Side-chain changes in an antibody Fv against phosphoribosyl-ATP pyrophosphatase

A surface crowded with charges of both signs is hard to bind, because each polar group that gives up water needs a suitable partner in return. The site on phosphoribosyl-ATP pyrophosphatase from Methanocella arvoryzae poses this problem: its helices and loops mix acidic and basic side chains with a few aromatic rings. All structures and effects described here come from a computer model of the complex and are not measurements.

Target sequence: MADVLDEVYAVIADRKVNPKEGSYTTSLYNHRKGIDKVLEKIGEESTELIIAAKNGGEKEIVSECADLFFHAMVLLAAKDIPFEKIKEEFERRRK

Starting Fv: VH: QVQLVQSGAEVKKPGASVKVSCKASGYTDTDLAIHWVRQAPGQGLEWMGRIALGFDYTKYAPRLQDRVTMTRDTSTSTVYMELSSLRSEDTAVYYCARSFYFDDELPYWGQGTTVTVSS VL: DVVMTQSPLSLPVTLGQPASISCKSSQSLSINGFSGYLNWFQQRPGQSPRRLIYEDSVRASGVPDRFSGSGSGTDFTLKISRVEAEDVGVYYCMQHLQKPLTFGQGTRLEIK

Here is the predicted structure of the unmutated complex.
Amino acid sequence: MADVLDEVYAVIADRKVNPKEGSYTTSLYNHRKGIDKVLEKIGEESTELIIAAKNGGEKEIVSECADLFFHAMVLLAAKDIPFEKIKEEFERRRK
Amino acid sequence: QVQLVQSGAEVKKPGASVKVSCKASGYTDTDLAIHWVRQAPGQGLEWMGRIALGFDYTKYAPRLQDRVTMTRDTSTSTVYMELSSLRSEDTAVYYCARSFYFDDELPYWGQGTTVTVSS
Amino acid sequence: DVVMTQSPLSLPVTLGQPASISCKSSQSLSINGFSGYLNWFQQRPGQSPRRLIYEDSVRASGVPDRFSGSGSGTDFTLKISRVEAEDVGVYYCMQHLQKPLTFGQGTRLEIK
């Protein structure tokens, strides 16, 4: 059974091969800056998460963390790295 | 063509509330956000906040957070901005503007709604 | 909040001559070496704002090439190479690195 993160990644990866007009994810793949736009968003969302941790409550922290995870998933898909590779790496570290 | 169409002008007394609508045409993806920006007569632009279209999340400017509420009706692709406890300094043109939720560039603006607060 | 300061606030210009508008932010609009968080808008009399420049220096679709944006960090400039009558209006810079989004005070461009 795929969990919600697997489903989110699947949509992200699908936008790469099936572009959708008006989609944010499609706009990232087609951005004039190439992959650097995704990297910018990761930096931006990381900063927002830090700010939320210092000044915000649970809602802000959860929201900014989800935003960061989303863009990390876009990076993985852009590099053709399956989300399973992340799960496998965490499994390897459990020992 | 992306279009944002706002409700008509309003005249209110101090202490009342106003609710302005903004209808966003032409999409089914949940990646968007609607911002509200106001402009008092002869003055500059003030960002009031934004609302996600795809999920229940809002961010308000700290100066207004106690008085502003933004809501959405996904069945009609319409967002609403409500400002309560109106004062004369709330007299302004209120604009909605559209961005991606994750990218606060404001490429598309509504036509503006004039709100006048007078005794 | 990031404070955006424009100068001049009033800019009378002769038709056909260049114009230059400065925008300064109270803190750097770069993060981790990345930039592109500064927009320029034009507001003609009686109209909604219109995006001219995004990502510091990229002209929006349909914007004439006489408009250009430049700058980085805290100092940004909008230039009009040859002012035309239709350029009359108020020009705003806006930062979107941090919320709340903040605008400069505006620069009123007029034909003298």
């Amino acid at each position: 059974m795929a969990d919600v993160l697997d489903e989110v990644y699947a949509v992200i990866a699908d936008r790469k091969v099936n572009p959708k007009e008006g989609s944010y994810t499609t706009s990232l793949y087609n951005h004039r800056k190439g992959i650097d736009k995704v990297l910018e968003k990761i930096g931006e969302e990381s900063t927002e998460l830090i700010i939320a941790a210092k000044n915000g409550g649970e809602k802000e922290i959860v929201s900014e963390c989800a935003d960061l995870f989303f863009h990390a998933m876009v990076l993985l898909a852009a590099k053709d790295i399956p989300f399973e590779k992340i799960k496998e790496e965490f499994e390897r570290r459990r020992k | 063509q992306v279009q944002l169409v706002q409700s008509g002008a309003e005249v209110k007394k101090p202490g009342a509330s106003v609710k302005v609508s903004c209808k966003a045409s032409g999409y089914t993806d949940t990646d968007l956000a609607i911002h509200w920006v106001r402009q008092a007569p002869g003055q500059g632009l003030e960002w009031m906040g934004r609302i996600a279209l795809g999920f229940d999340y809002t961010k308000y400017a700290p100066r207004l957070q106690d008085r502003v509420t933004m809501t959405r009706d996904t069945s009609t692709s319409t967002v609403y901005m409500e400002l309560s406890s109106l004062r004369s300094e709330d007299t302004a043109v209120y604009y909605c503007a559209r961005s991606f939720y994750f990218d606060d560039e404001l490429p598309y603006w509504g036509q503006g709604t004039t709100v006048t607060v007078s005794s | 909040d990031v404070v955006m300061t424009q100068s001049p606030l009033s800019l009378p210009v002769t038709l056909g001559q260049p114009a230059s508008i400065s925008c300064k932010s109270s803190q750097s609009l770069s993060i981790n070496g990345f930039s592109g968080y500064l927009n320029w808008f034009q507001q003609r009399p009686g109209q909604s704002p219109r995006r001219l420049i995004y990502e510091d220096s990229v002209r929006a679709s349909g914007v004439p090439d006489r408009f250009s944006g430049s700058g980085s960090g805290t100092d940004f400039t909008l230039k009009i190479s040859r002012v035309e009558a239709e350029d009359v209006g108020v020009y705003y810079c806006m930062q979107h690195l941090q919320k709340p989004l903040t605008f400069g005070q505006g620069t009123r461009l007029e034909i003298k």

Numbering is sequential along each chain and follows no antibody scheme. Each mutant is made from, and compared with, the parent, meaning the best design at that point.

The change F34W enlarges a light-chain ring in CDR-L1 that rests on target L39 and E40. Predicted binding is essentially unchanged, and phenylalanine stays. Tryptophan keeps both contacts and reaches target D36, but the added surface seems to bring no net benefit.

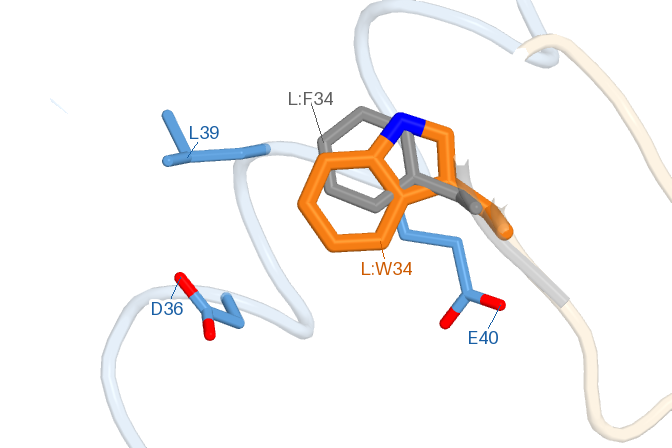
Light-chain F34W is shown with the old side chain in gray, the new one in orange and target D36, L39 and E40 in blue. Each close-up shows one of several predicted models, with close polar atoms joined by dashes; the description keeps to bonds found in a majority of the models.

Light-chain V58, in CDR-L2, lies against target R32, and V58A trims it to a methyl group. The predicted effect is about neutral, so the parent is retained. Alanine still touches the arginine, which suggests that valine's branches add little.

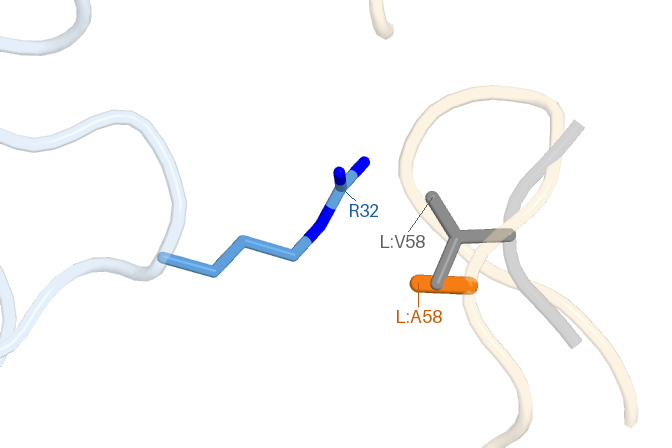
Light-chain V58A is shown beside target R32.

In CDR-H3, heavy-chain F102V replaces a ring that sits among target Y24, D67, F70 and H71, at a position with a backbone hydrogen bond to target K41. Predicted binding is reduced, and the change is dropped. Valine preserves the hydrogen bond and most of the neighbors but no longer reaches target F70, so it probably fills this partly aromatic site less well.

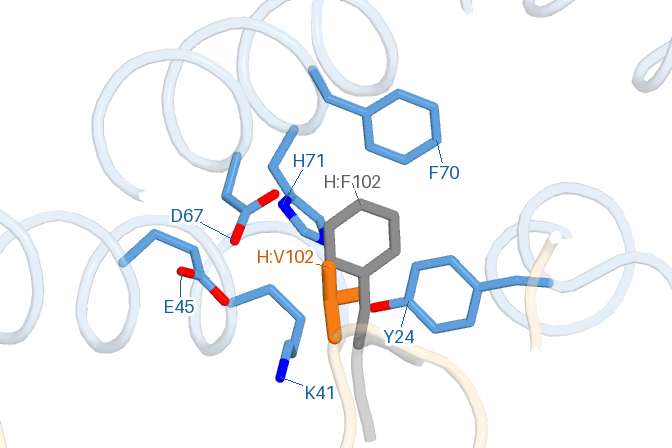
Heavy-chain F102V is shown among target Y24, K41, E45, D67, F70 and H71.

Heavy-chain F100, in the same loop, covers target G22, S23, Y24 and S27, and F100L exchanges its ring for a branched aliphatic group. The predicted effect is strongly negative, and the parent stands. The mutant cannot be placed reliably on the target, so its contacts are unknown. A flat ring may be needed here, since leucine's hydrophobicity does not suffice.

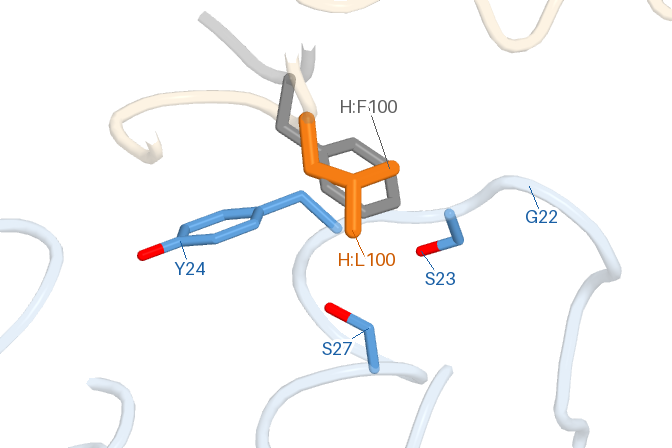
Heavy-chain F100L is shown with target G22, S23, Y24 and S27.

Light-chain S35Y puts a large ring on a CDR-L1 position linked to target K33 by a backbone hydrogen bond. Predicted binding stays about the same, and serine is kept. Tyrosine retains that bond, adds another backbone bond with target E40 and leans on the lysine. These extra contacts do not explain the neutral result.

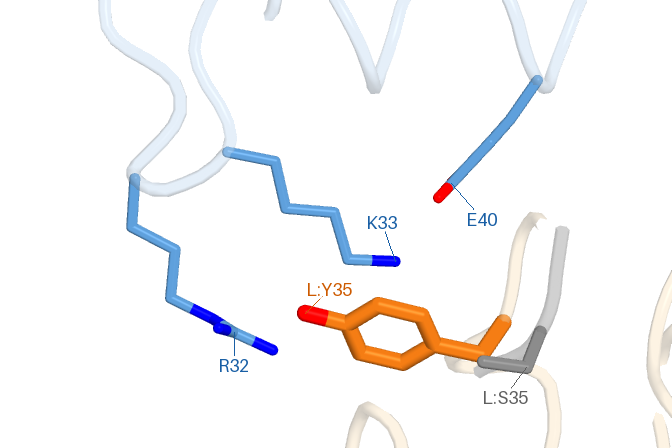
Light-chain S35Y is shown near target R32, K33 and E40.

Heavy-chain D31, in CDR-H1, touches target Y24 and hydrogen bonds to its backbone. With D31Y, predicted binding is greatly improved, and this mutant becomes the parent. Tyrosine gives up the hydrogen bond but lies against both target Y24 and F70. The likely gain is that a ring extends the aromatic cluster around heavy-chain F102 and avoids the cost of partly burying a carboxylate. A salt bridge from heavy-chain D29 to target R15 disappears, but it also does so in neutral and unfavorable mutants.

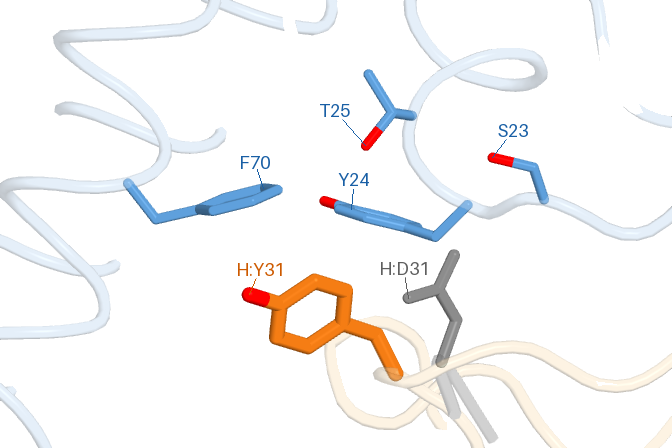
Heavy-chain D31Y is shown with target S23, Y24, T25 and F70.

Heavy-chain Y101N shortens a CDR-H3 residue that only grazes target S63 and D67. Predicted binding is sharply reduced, so tyrosine remains. Asparagine has a marginal contact with target D67, and elsewhere heavy-chain Y31 loses its contact with target Y24. The direct contacts do not account for so large a loss; the tyrosine may support the loop that presents the two flanking phenylalanines.

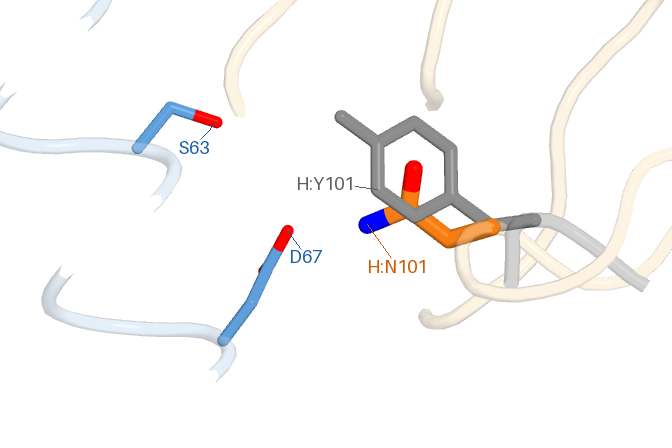
Heavy-chain Y101N is shown beside target S63 and D67.

The heavy-chain change F102D puts a carboxylate in place of the ring that contacts target Y24, D67, F70 and H71. Its predicted effect is strongly negative, and it is discarded. The backbone hydrogen bond to target K41 survives, but aspartate loses target F70 and sits close to target E45 and D67. Charge repulsion probably compounds the loss of packing seen with valine.

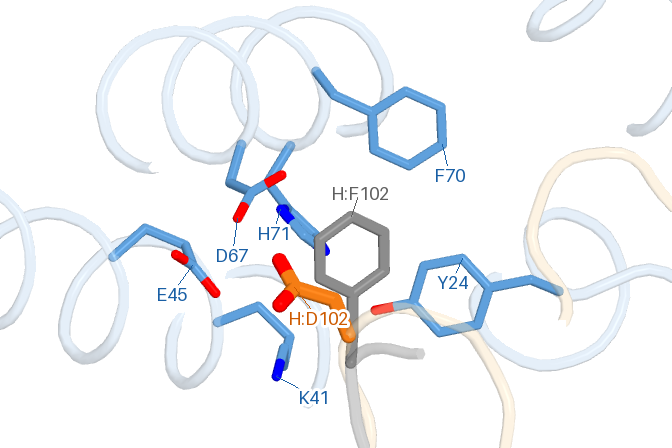
Heavy-chain F102D is shown among target Y24, K41, E45, D67, F70 and H71.

Light-chain Y37, in CDR-L1, rests on target E44 and hydrogen bonds to it. Y37K has a slightly positive predicted effect and is carried forward. The lysine forms a salt bridge with the same glutamate. It also comes near the positive charge of target K41, which may limit the gain.

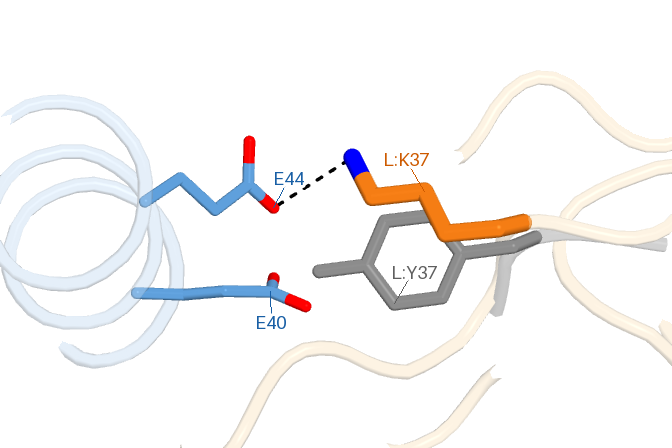
Light-chain Y37K is shown with target E40 and E44.

In CDR-L2, light-chain E55W replaces a glutamate that hydrogen bonds to target H31 and forms a salt bridge with target R32. Predicted binding is reduced, and the parent is kept. Tryptophan lies against target K33 and K37 instead, while light-chain V58 loses touch with the arginine. The new packing apparently cannot repay the lost polar interactions.

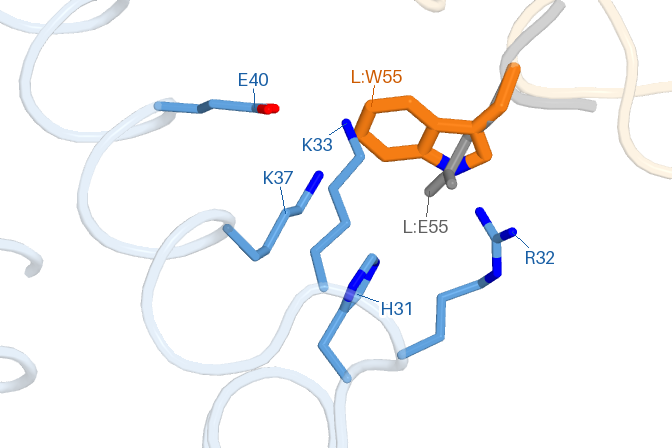
Light-chain E55W is shown near target H31, R32, K33, K37 and E40.

Heavy-chain L32, in CDR-H1, makes only glancing contact with target G22. Changing it to histidine, L32H, leaves predicted binding about where it was, and leucine stays. Histidine hydrogen bonds to the glycine backbone, but heavy-chain D29 and Y31 lose their packing with target S23 and Y24, respectively, so gains and losses may cancel.

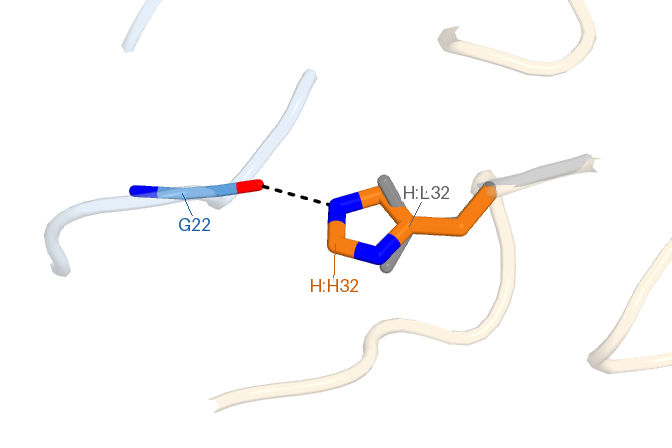
Heavy-chain L32H is shown beside target G22.

Heavy-chain Y101N recurs, now in the parent carrying light-chain K37, and again removes the ring that skims target S63 and D67. The predicted effect is strongly negative, and the change is not kept. Asparagine only brushes target D67, heavy-chain Y31 again loses target Y24, and heavy-chain F100 loses target S27. This pattern fits an indirect role for the tyrosine in positioning other rings.

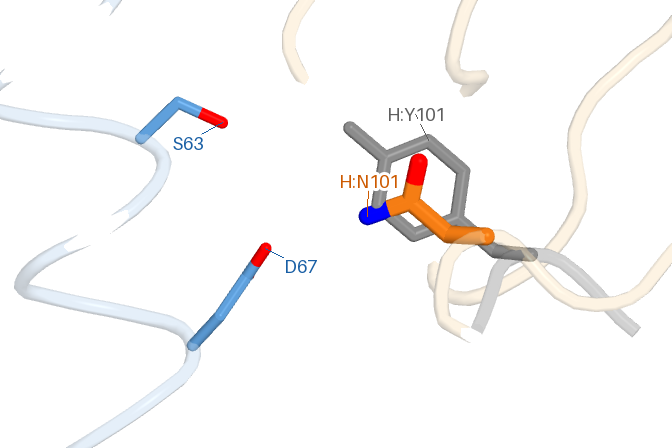
Heavy-chain Y101N is shown with target S63 and D67.

Heavy-chain Y57, in CDR-H2, lies against target K59 and S63, and Y57N substitutes a small amide. Predicted binding is slightly improved, making this mutant the parent. Asparagine trades the packing for a hydrogen bond to target S63. A compact polar group may suit this polar patch a little better than a ring.

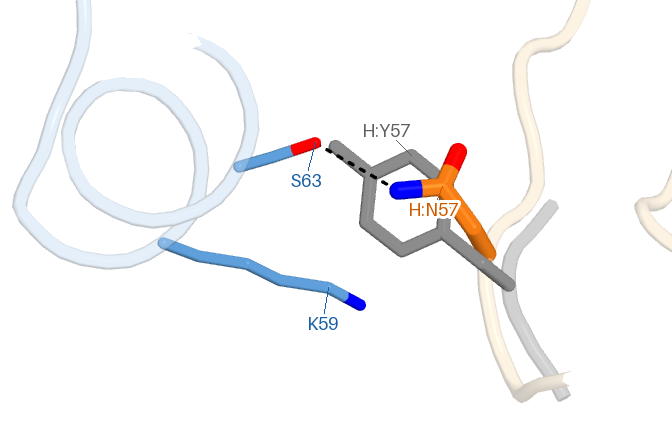
Heavy-chain Y57N is shown near target K59 and S63.

Light-chain V58S introduces a hydroxyl where valine touches target R32. There is no appreciable predicted effect, and valine is retained. Serine hydrogen bonds to the arginine, and new salt bridges appear elsewhere. As with alanine, the result suggests a tolerant position, where a hydrogen bond may merely replace one to water.

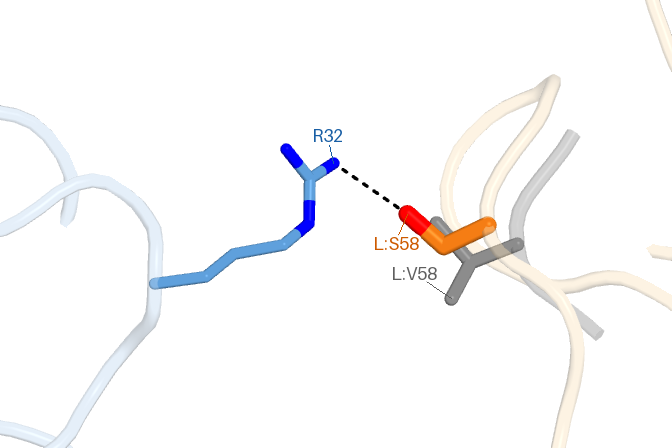
Light-chain V58S is shown beside target R32.

Light-chain E55Y exchanges the glutamate paired with target H31 and R32 for a neutral ring that can still hydrogen bond. The predicted effect is negative, so glutamate stays. Tyrosine hydrogen bonds to target H31 and K37 and lies against target H31 and R32, but the salt bridge to the arginine is gone. Together with the tryptophan mutant, this points to a need for negative charge, although excess bulk could also explain both.

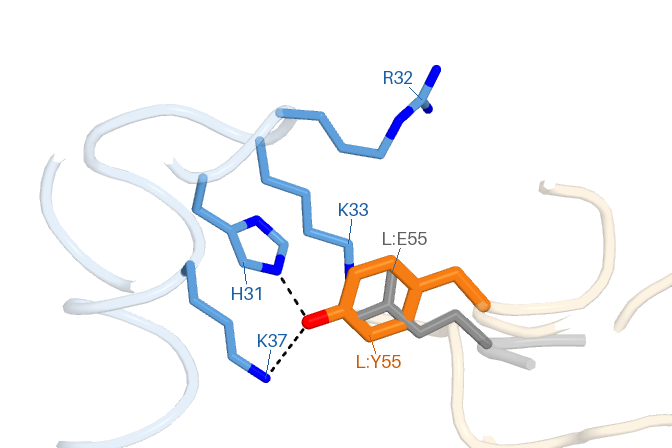
Light-chain E55Y is shown with target H31, R32, K33 and K37.

Heavy-chain D103, in CDR-H3, forms a salt bridge with target K37. In the D103W mutant, predicted binding is reduced, and the parent stands. Tryptophan spreads over target Y24, S27, L28, H31 and K37, yet this broad contact seems to be worth less than a charged partner for the lysine.

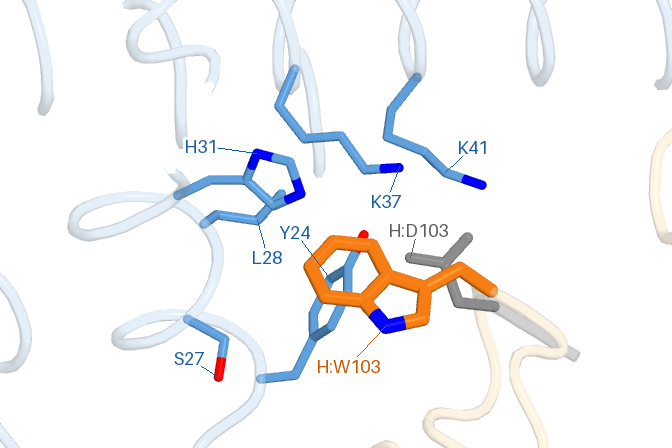
Heavy-chain D103W is shown among target Y24, S27, L28, H31, K37 and K41.

Light-chain V58A is made again in the current parent, shortening the valine next to target R32. Predicted binding is effectively unchanged, and the change is not adopted. Alanine keeps the arginine contact, and light-chain N32 gains hydrogen bonds to target T47 and the backbone of target G43 without evident benefit. The position again appears permissive.

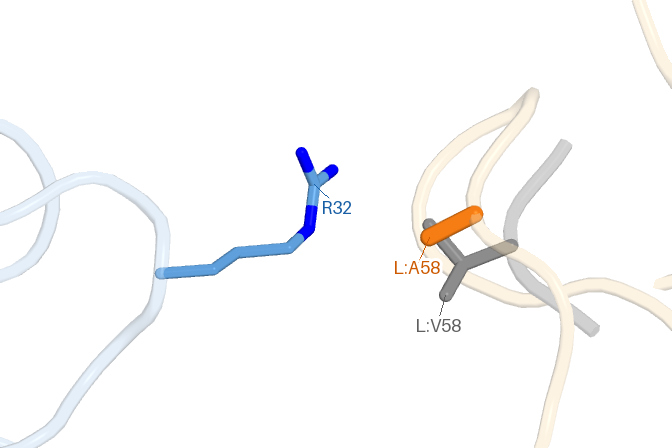
Light-chain V58A is shown next to target R32.

The best design overall carries heavy-chain D31Y and Y57N with light-chain Y37K. Its predicted binding is greatly improved over the starting Fv, with the largest step coming from D31Y, and its interface is modelled with confidence.

Final Fv: VH: QVQLVQSGAEVKKPGASVKVSCKASGYTDTYLAIHWVRQAPGQGLEWMGRIALGFDNTKYAPRLQDRVTMTRDTSTSTVYMELSSLRSEDTAVYYCARSFYFDDELPYWGQGTTVTVSS VL: DVVMTQSPLSLPVTLGQPASISCKSSQSLSINGFSGKLNWFQQRPGQSPRRLIYEDSVRASGVPDRFSGSGSGTDFTLKISRVEAEDVGVYYCMQHLQKPLTFGQGTRLEIK

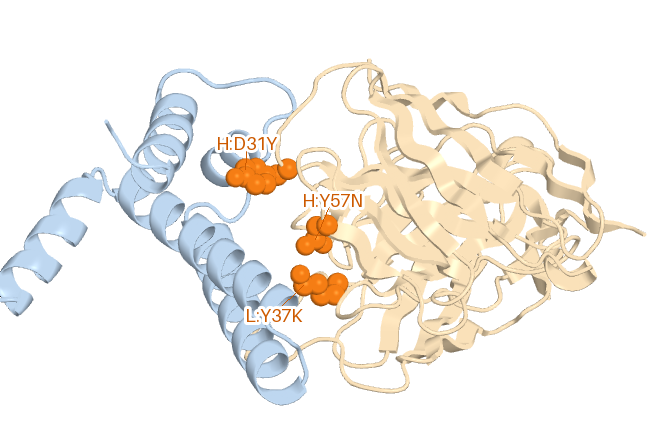
The whole final complex is shown with the target in pale blue, the binder in pale orange and the side chains that differ from the start as orange spheres.

The predictions favor an aromatic core on the heavy chain: Y31 and F102 against target Y24 and F70, and F100 along target S23, Y24 and S27. They also favor keeping heavy-chain Y101, despite its scant contact with the target. Around this core they favor matched charges, with heavy-chain D103 facing target K37 and light-chain E55 facing target R32. Smaller predicted gains come from light-chain K37 pairing with target E44 and from the amide of heavy-chain N57 bonding to target S63.

The changes to avoid, on these predictions, are replacing the CDR-H3 rings with smaller nonaromatic side chains, placing an acid near target E45 and D67, and trading the acids at heavy-chain 103 or light-chain 55 for bulky rings. Light-chain positions 34, 35 and 58 and heavy-chain position 32 tolerate the changes tried but offer no predicted gain. Among the rings introduced, only the one that joins target Y24 and F70 improves predicted binding, so chemical match appears to be a better guide here than added contact.